Interviewer: The target is a stress-response A/B barrel domain-containing protein from Tremellomycetes: MGKIIHIVLWKLKGNHEVAKEAISALYKVPGAESMKLGPPLIDARAKGFNWGLYSVFSSSEALQKYAVSEEHVKVVENNVKPNIEDILAYDFELDA

The starting antibody Fv, with each chain numbered sequentially, is: VH: EVQLVQSGAEVKKPGESLKISCKGSGYKFKYYEIHWVRQAPGQRLEWMGSIDAFNGYPAYNQKFKDRFVFSLDTSVSTAYLQISSLKAEDTAVYYCARAFAYLIEYWGQGTTVTVSS VL: DIQMTQSPSSVSASVGDRVTITCSASQGYRYNLNWYQQKPGKAPKLLIYHADSLQSGVPSRFSGSGSGTDFTLTISSLQPEDFATYYCQYNYYGIFTFGGGTKLEIK

Co-folded model of the target and the binder:
């Protein structure tokens, strides 16, 4: 029915510029209609999360296919998880 | 090789407690989810819930929000299921399983729990 | 809550037969439907994910199909090691539901 907004927030560890570069590999993973990475506008309100993902999927089905895809799993294992100390994911249906 | 090895069979009386362990090996334990699934004799598989090994956050099937507690010791790559105030209907085989992005892929061998007076 | 109906509940078949097992969900999307095989006394084994994707190491005689709310598992030429119970499993927004199972017995 409606599009899914997929939001992920991270607490980066180590060298933050290295972490951001590594996580940018997510742009190469197919499946999202759009995808953007960026910092919090107001650090004090972000509760220590300092890097974020906003992405749009055409359906819940598209999001699930993306999530378990080989391309996504490899990027998470090699590029994302090694560079973070915490993660918060928040998904919702755009037209609900 | 991905393996999940569970603790041995348990025979308990009603009202007692138990703790089942599930040790993962052959993969980076903290990068995956552990799900708990039970199967009463002759019955279907029943999902109990999960715990994210990265951050320790559990998610419970509503049916299992009472008396069932998921926990972890990531220093030894082990997940735990604790069941308190055991009832006869808790008699089942309890499985742990590794999952990523909501796909359950690798299963432990199961722990048989018998609750009888 | 997602209701799962799996049929038949049991089937008797011979080696070499083609067997089809069905699973219906009250709501859902095809990429949330998986199939597992379970032999007596053993843990389940993933066969098919996303309705029609074959798990690594699973023989090509197994296939899955379907979309929306209706799904099938097909074994094209039954082998002796395929006698087991088969479960569909559905994930709807992080809530996992298993079908009632189909017991496949040797005739």
């Amino acid at each position: 029915m409606g599009k899914i907004i997929h939001i992920v927030l991270w607490k980066l560890k180590g060298n933050h510029e290295v972490a951001k570069e590594a996580i940018s590999a997510l742009y190469k993973v197919p499946g999202a209609e759009s995808m953007k990475l960026g910092p919090p506008l107001i650090d004090a309100r972000a509760k220590g999360f300092n890097w974020g993902l906003y992405s749009v999927f055409s359906s819940s089905e598209a999001l699930q296919k993306y999530a378990v895809s080989e391309e996504h799993v490899k990027v998470v294992e090699n590029n994302v998880k090694p560079n973070i100390e915490d993660i918060l994911a928040y998904d919702f249906e755009l037209d609900a | 090789e991905v393996q999940l090895v569970q603790s041995g069979a348990e025979v308990k009386k009603p009202g007692e407690s138990l703790k089942i362990s599930c040790k993962g090996s052959g993969y980076k334990f903290k990068y995956y989810e552990i799900h708990w699934v039970r199967q009463a004799p002759g019955q279907r598989l029943e999902w109990m819930g999960s715990i994210d090994a990265f951050n320790g956050y559990p998610a419970y099937n509503q049916k299992f929000k009472d008396r069932f507690v998921f926990s972890l010791d990531t220093s030894v790559s082990t997940a735990y299921l604790q069941i308190s105030s055991l009832k006869a209907e808790d008699t089942a085989v309890y499985y742990c399983a590794r999952a990523f992005a909501y796909l359950i892929e690798y299963w432990g061998q199961g722990t048989t729990v018998t609750v009888s007076s | 809550d997602i209701q799962m109906t799996q049929s038949p509940s049991s089937v008797s078949a011979s080696v070499g037969d083609r067997v089809t097992i069905t699973c219906s969900a009250s709501q859902g999307y095809r990429y949330n439907l998986n199939w597992y095989q379970q032999k007596p006394g053993k843990a389940p084994k993933l066969l098919i994910y996303h309705a029609d994707s074959l798990q690594s190491g699973v023989p090509s005689r197994f296939s899955g199909s379907g979309s929306g709310t209706d799904f099938t598992l097909t074994i094209s030429s039954l082998q002796p090691e395929d006698f087991a119970t088969y479960y569909c499993q559905y994930n709807y927004y992080g809530i996992f539901t298993f079908g009632g199972g189909t017991k496949l017995e040797i005739k």

Where do they meet?

Designer: The site spans the target's helical residues from S60 to E77, a loop around K81, and the strand E85 to I87. The light chain covers the S60 end, while the heavy chain reaches from Q64 to the strand. All structures and effects here are computed, not measured.

Interviewer: What about F to G at heavy position 54, with N to D at 55?

Designer: The predicted effect is strongly negative. Heavy F54 rests against target K81 and I84 through I87, while N55 only brushes the strand. The mutant cannot be placed reliably. Losing the ring is a plausible cause, but the added charge may contribute.

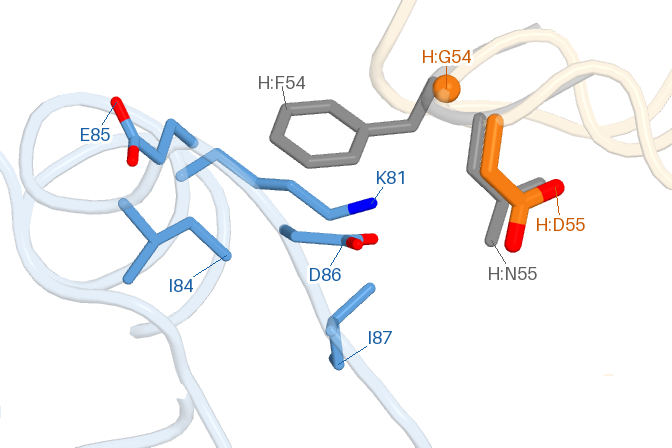
Heavy 54, F to G, and 55, N to D, near target K81 and I84 to I87, with old side chains gray, new ones orange and the target blue. Throughout, dashed lines are the polar contacts of just the one model drawn; the discussion ignores those that don't recur across predictions.

Interviewer: And Y to E at heavy position 31, with Y to F at 32?

Designer: This mutant is far less likely to bind, by the model. Heavy Y31 originally touches target K81, and heavy Y32 hydrogen-bonds to target E77. No dependable pose remains. Removing a hydroxyl and adding negative charge near E77 could both hurt.

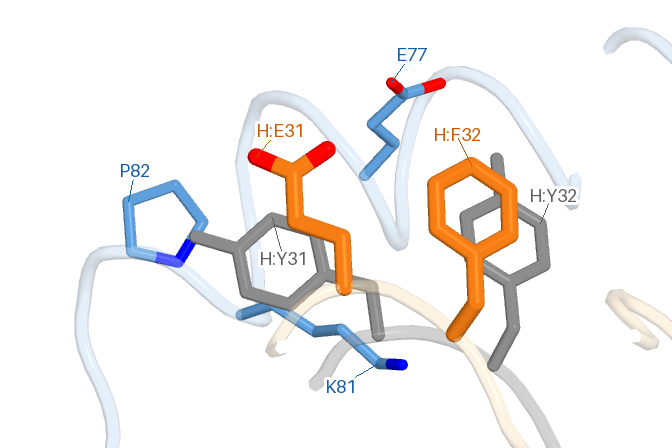
Heavy 31, Y to E, and 32, Y to F, near target E77, K81 and P82.

Interviewer: Y to P at heavy position 32?

Designer: That is predicted to impair binding severely, leaving the pose uncertain. Proline cannot donate tyrosine's hydrogen bond to target E77, and may also distort the loop.

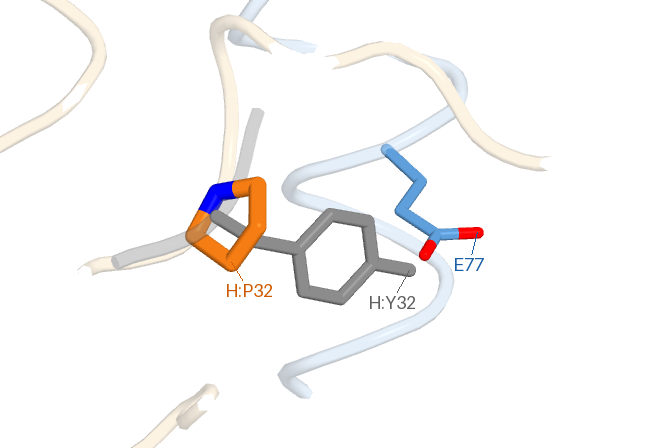
Heavy 32, Y to P, near target E77.

Interviewer: Y to G at light position 29?

Designer: The mutation is predicted to be beneficial and enters the parent sequence. Tyrosine lies against target S60 and E61, whereas glycine just grazes E61. Meanwhile heavy L103 replaces A101 against target V68. Shedding bulk may let the antibody settle differently.

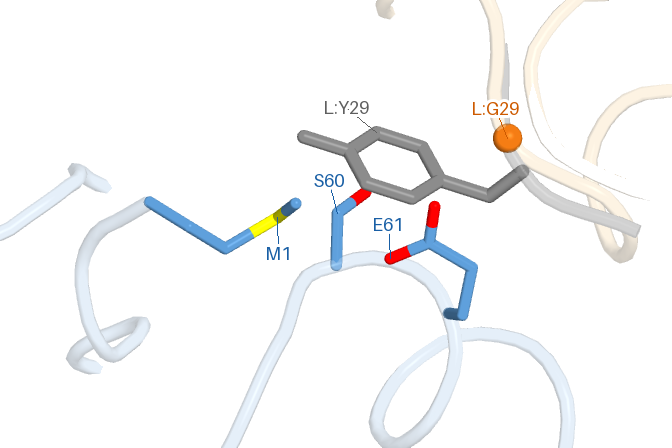
Light 29, Y to G, near target M1, S60 and E61.

Interviewer: I to P at heavy position 104, with R to G at light position 30?

Designer: The pair is predicted to be neutral and is not kept. Neither residue at heavy 104 steadily touches the target. Light 30 trades a glancing contact with target E61 for a backbone hydrogen bond to S60, while light H50 leaves target V68. New bonds need not bring a net gain.

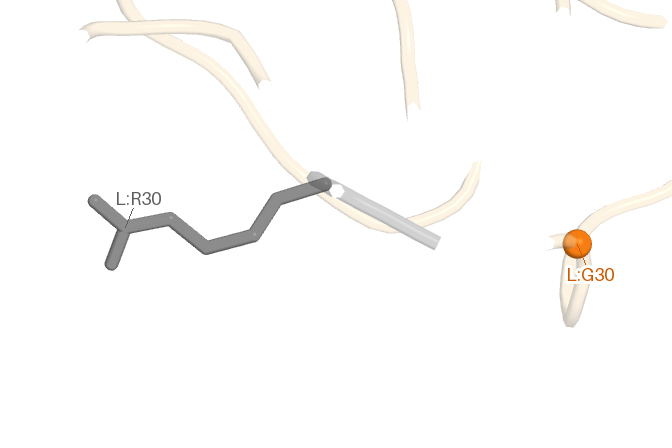
Light 30, R to G.

Interviewer: F to Q at heavy position 100, with G to S at light position 29?

Designer: The predicted effect is negative. Phenylalanine covers target V73 and V76; glutamine keeps V73 and hydrogen-bonds to E77, but loses V76. Light S29 meets target E61, and the pose shifts. The valines probably prefer a hydrophobic partner, though either mutation could be responsible.

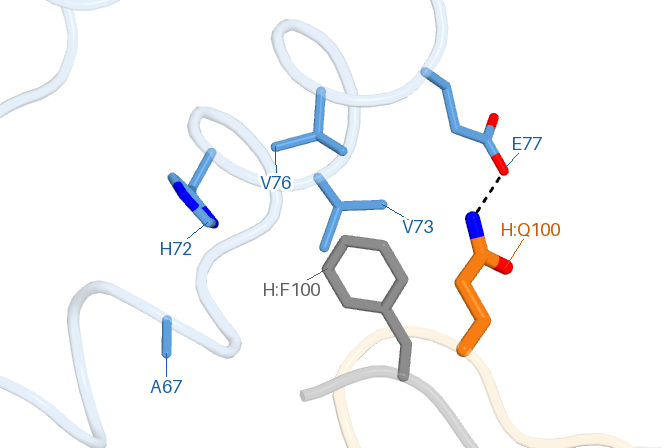
Heavy 100, F to Q, near target V73, V76 and E77.

Interviewer: R to G at light position 30, with N to S at 32?

Designer: Together they are predicted to improve binding, and both join the parent sequence. Where arginine skimmed target E61, glycine's backbone bonds to S60. Serine gives up asparagine's hydrogen bonds to target Q64, which now bonds to the backbone of heavy A101. Smaller residues may ease the fit, but neither mutation is seen alone.

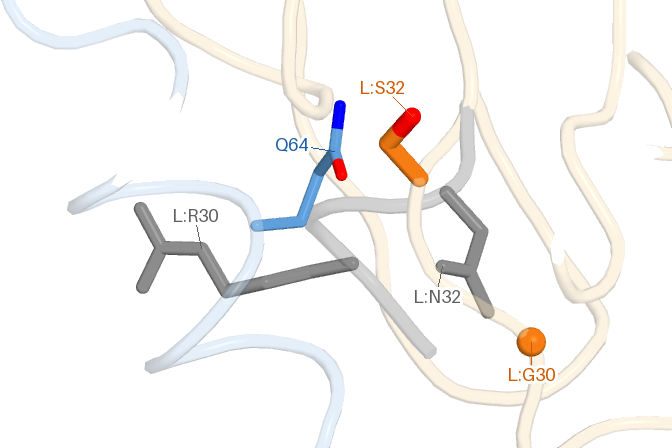
Light 30, R to G, and 32, N to S, with target Q64.

Interviewer: G to S at light position 29, by itself?

Designer: It is predicted to be neutral, so glycine stays. A backbone hydrogen bond to target S60 gives way to contact with M1, perhaps an even trade.

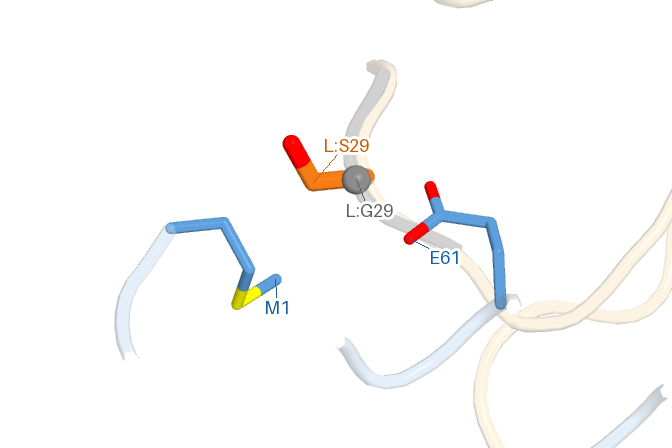
Light 29, G to S, near target M1 and E61.

Interviewer: H to W at light position 50?

Designer: By the model, binding becomes much less likely. In the parent sequence, histidine now sits against target E61, Q64 and K65 and hydrogen-bonds to E61's backbone. Tryptophan retains Q64 and K65 but loses E61. Its larger ring probably cannot reproduce that bond's geometry.

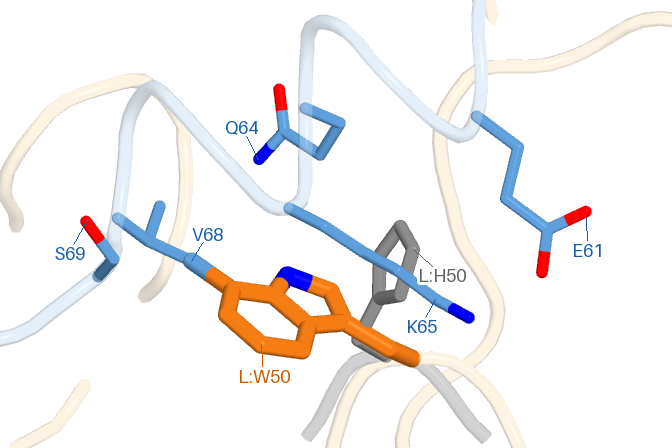
Light 50, H to W, near target E61, Q64 and K65.

Interviewer: Y to F at heavy position 31, with Y to D at light position 93?

Designer: This is predicted to be highly deleterious. Heavy F31 preserves the contacts with target E77, K81 and P82. Light D93 loses tyrosine's packing and hydrogen bond with target S60, and light G30 loses its bond there too. That points toward the aspartate, without isolating it.

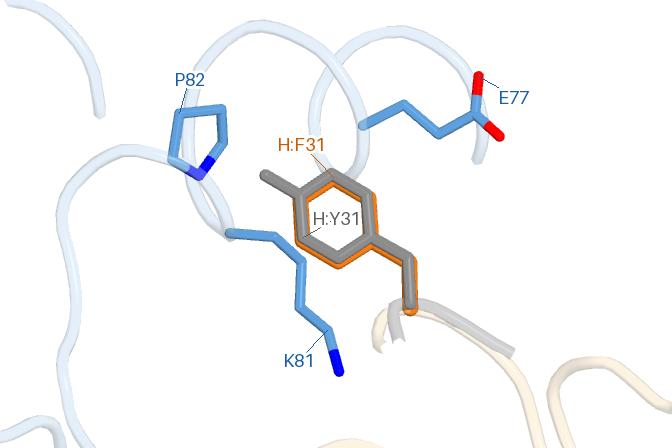
Heavy 31, Y to F, near target E77, K81 and P82.

Interviewer: F to N at heavy position 54?

Designer: The predicted effect is large and negative. Phenylalanine spans target K81 and I84 through I87, but asparagine hardly reaches E85. This single mutation suggests that the patch needs a broad hydrophobic face, which a small amide lacks.

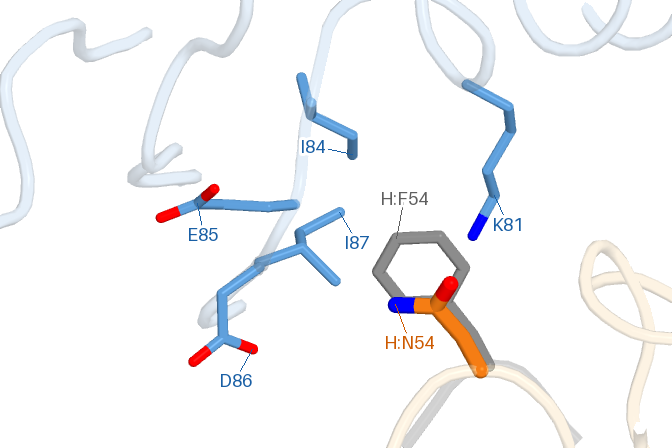
Heavy 54, F to N, near target K81 and I84 to I87.

Interviewer: E to D at heavy position 105?

Designer: This mutant is more likely to bind, by the model, and becomes the parent sequence. The side chain shortens and keeps its charge. Neither version makes lasting contact with the target, so contacts don't explain the gain.

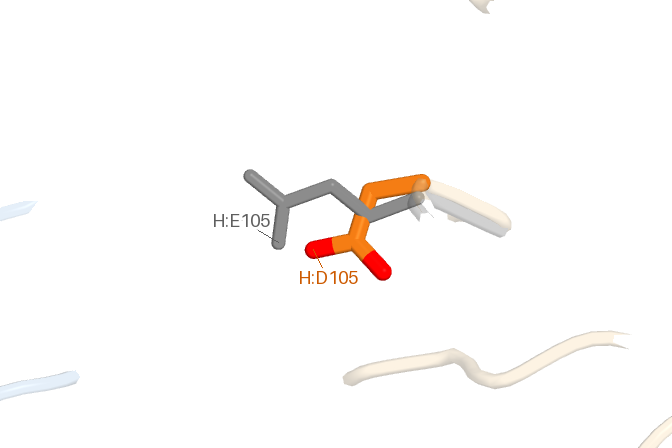
Heavy 105, E to D.

Interviewer: F to Y at heavy position 100, with Y to S at light position 49?

Designer: They are predicted to impair binding greatly. Heavy 100 keeps target V73 but loses V76, and light 49, a framework residue, loses target V68. Both mutations reduce contact with hydrophobic surface, so either could account for it.

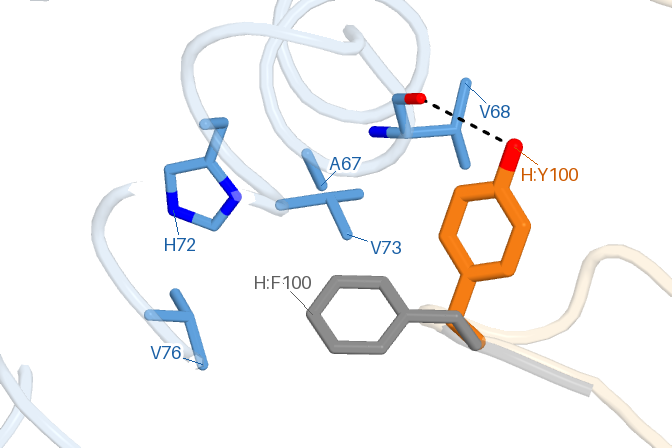
Heavy 100, F to Y, near target V68, V73 and V76.

Interviewer: Y to I at heavy position 31, with G to A at light position 29?

Designer: The combination is predicted to be deleterious. Isoleucine holds target E77 and K81 but not P82. Alanine exchanges glycine's bond to target S60 for contact with M1. Light Y93 also leaves S60, and heavy A101 loses its bond to target Q64. A new salt bridge from heavy K28 to target E77 apparently cannot compensate.

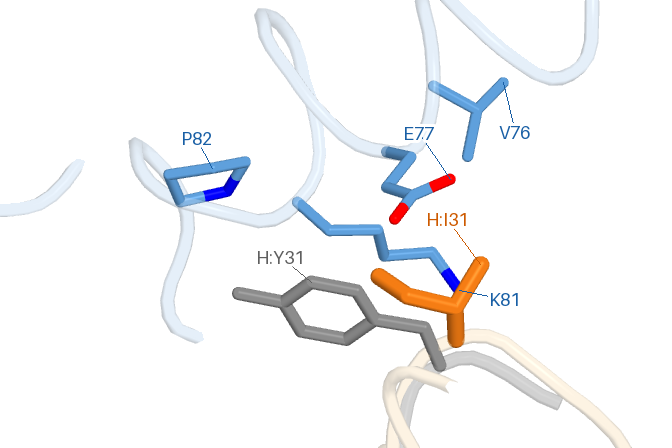
Heavy 31, Y to I, near target E77, K81 and P82.

Interviewer: S to T at light position 53?

Designer: Predicted binding is essentially unchanged, and serine stays. Neither residue consistently meets the target, so the extra methyl group presumably has little to act on.

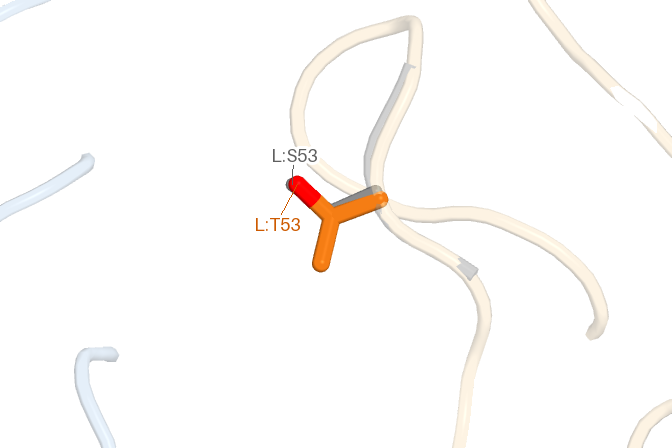
Light 53, S to T.

Interviewer: N to M at light position 91, with F to L at 96?

Designer: The predicted effect is positive, and both are kept. Before and after, light 91 only grazes target Q64 and light 96 has no stable target contact. Light Y93 even loses its hold on target S60, so the contacts leave this gain unexplained.

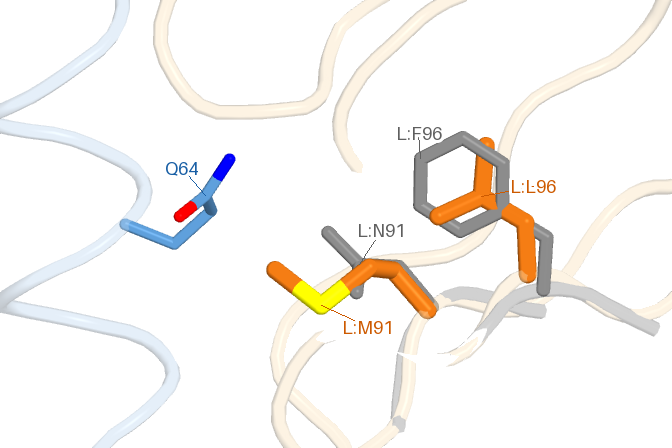
Light 91, N to M, and 96, F to L, with target Q64.

Interviewer: Which design comes out best overall?

Designer: That mutant, which by the model is far more likely to bind than the start: VH: EVQLVQSGAEVKKPGESLKISCKGSGYKFKYYEIHWVRQAPGQRLEWMGSIDAFNGYPAYNQKFKDRFVFSLDTSVSTAYLQISSLKAEDTAVYYCARAFAYLIDYWGQGTTVTVSS VL: DIQMTQSPSSVSASVGDRVTITCSASQGGGYSLNWYQQKPGKAPKLLIYHADSLQSGVPSRFSGSGSGTDFTLTISSLQPEDFATYYCQYMYYGILTFGGGTKLEIK

It carries heavy D105 and light G29, G30, S32, M91 and L96.

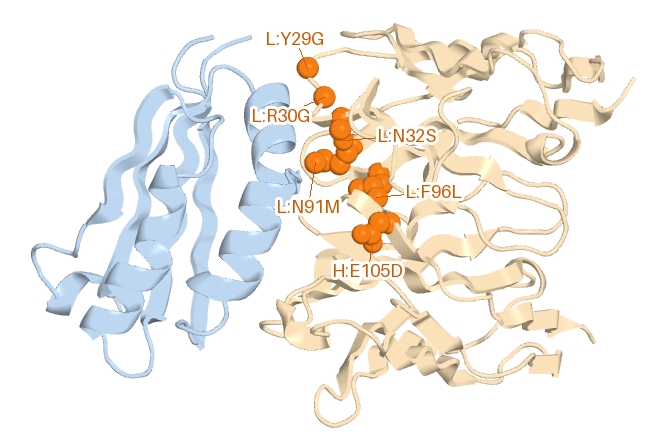
The final complex, with the target pale blue, the antibody pale orange and mutated side chains as orange spheres.

Interviewer: So what does this target want from a binder?

Designer: On the heavy chain, the predictions favor aromatic rings: F54 on the target's loop and strand, F100 on V73 and V76, Y31 across E77, K81 and P82, and Y32 hydrogen-bonding to E77. Heavy L103 and light Y49 cover target V68.

On the light chain, they favor H50 bonding to the backbone of target E61, and small residues at 29, 30 and 32, with the glycine backbones bonding to target S60. Heavy D105 and the light M91 and L96 pair are favored for unclear reasons.

They disfavor a small polar residue at heavy 54, proline at heavy 32 and tryptophan at light 50. Less certainly, because those mutations come in pairs, they disfavor added polarity at heavy 100, losing the ring at heavy 31 or light 49, and aspartate at light 93.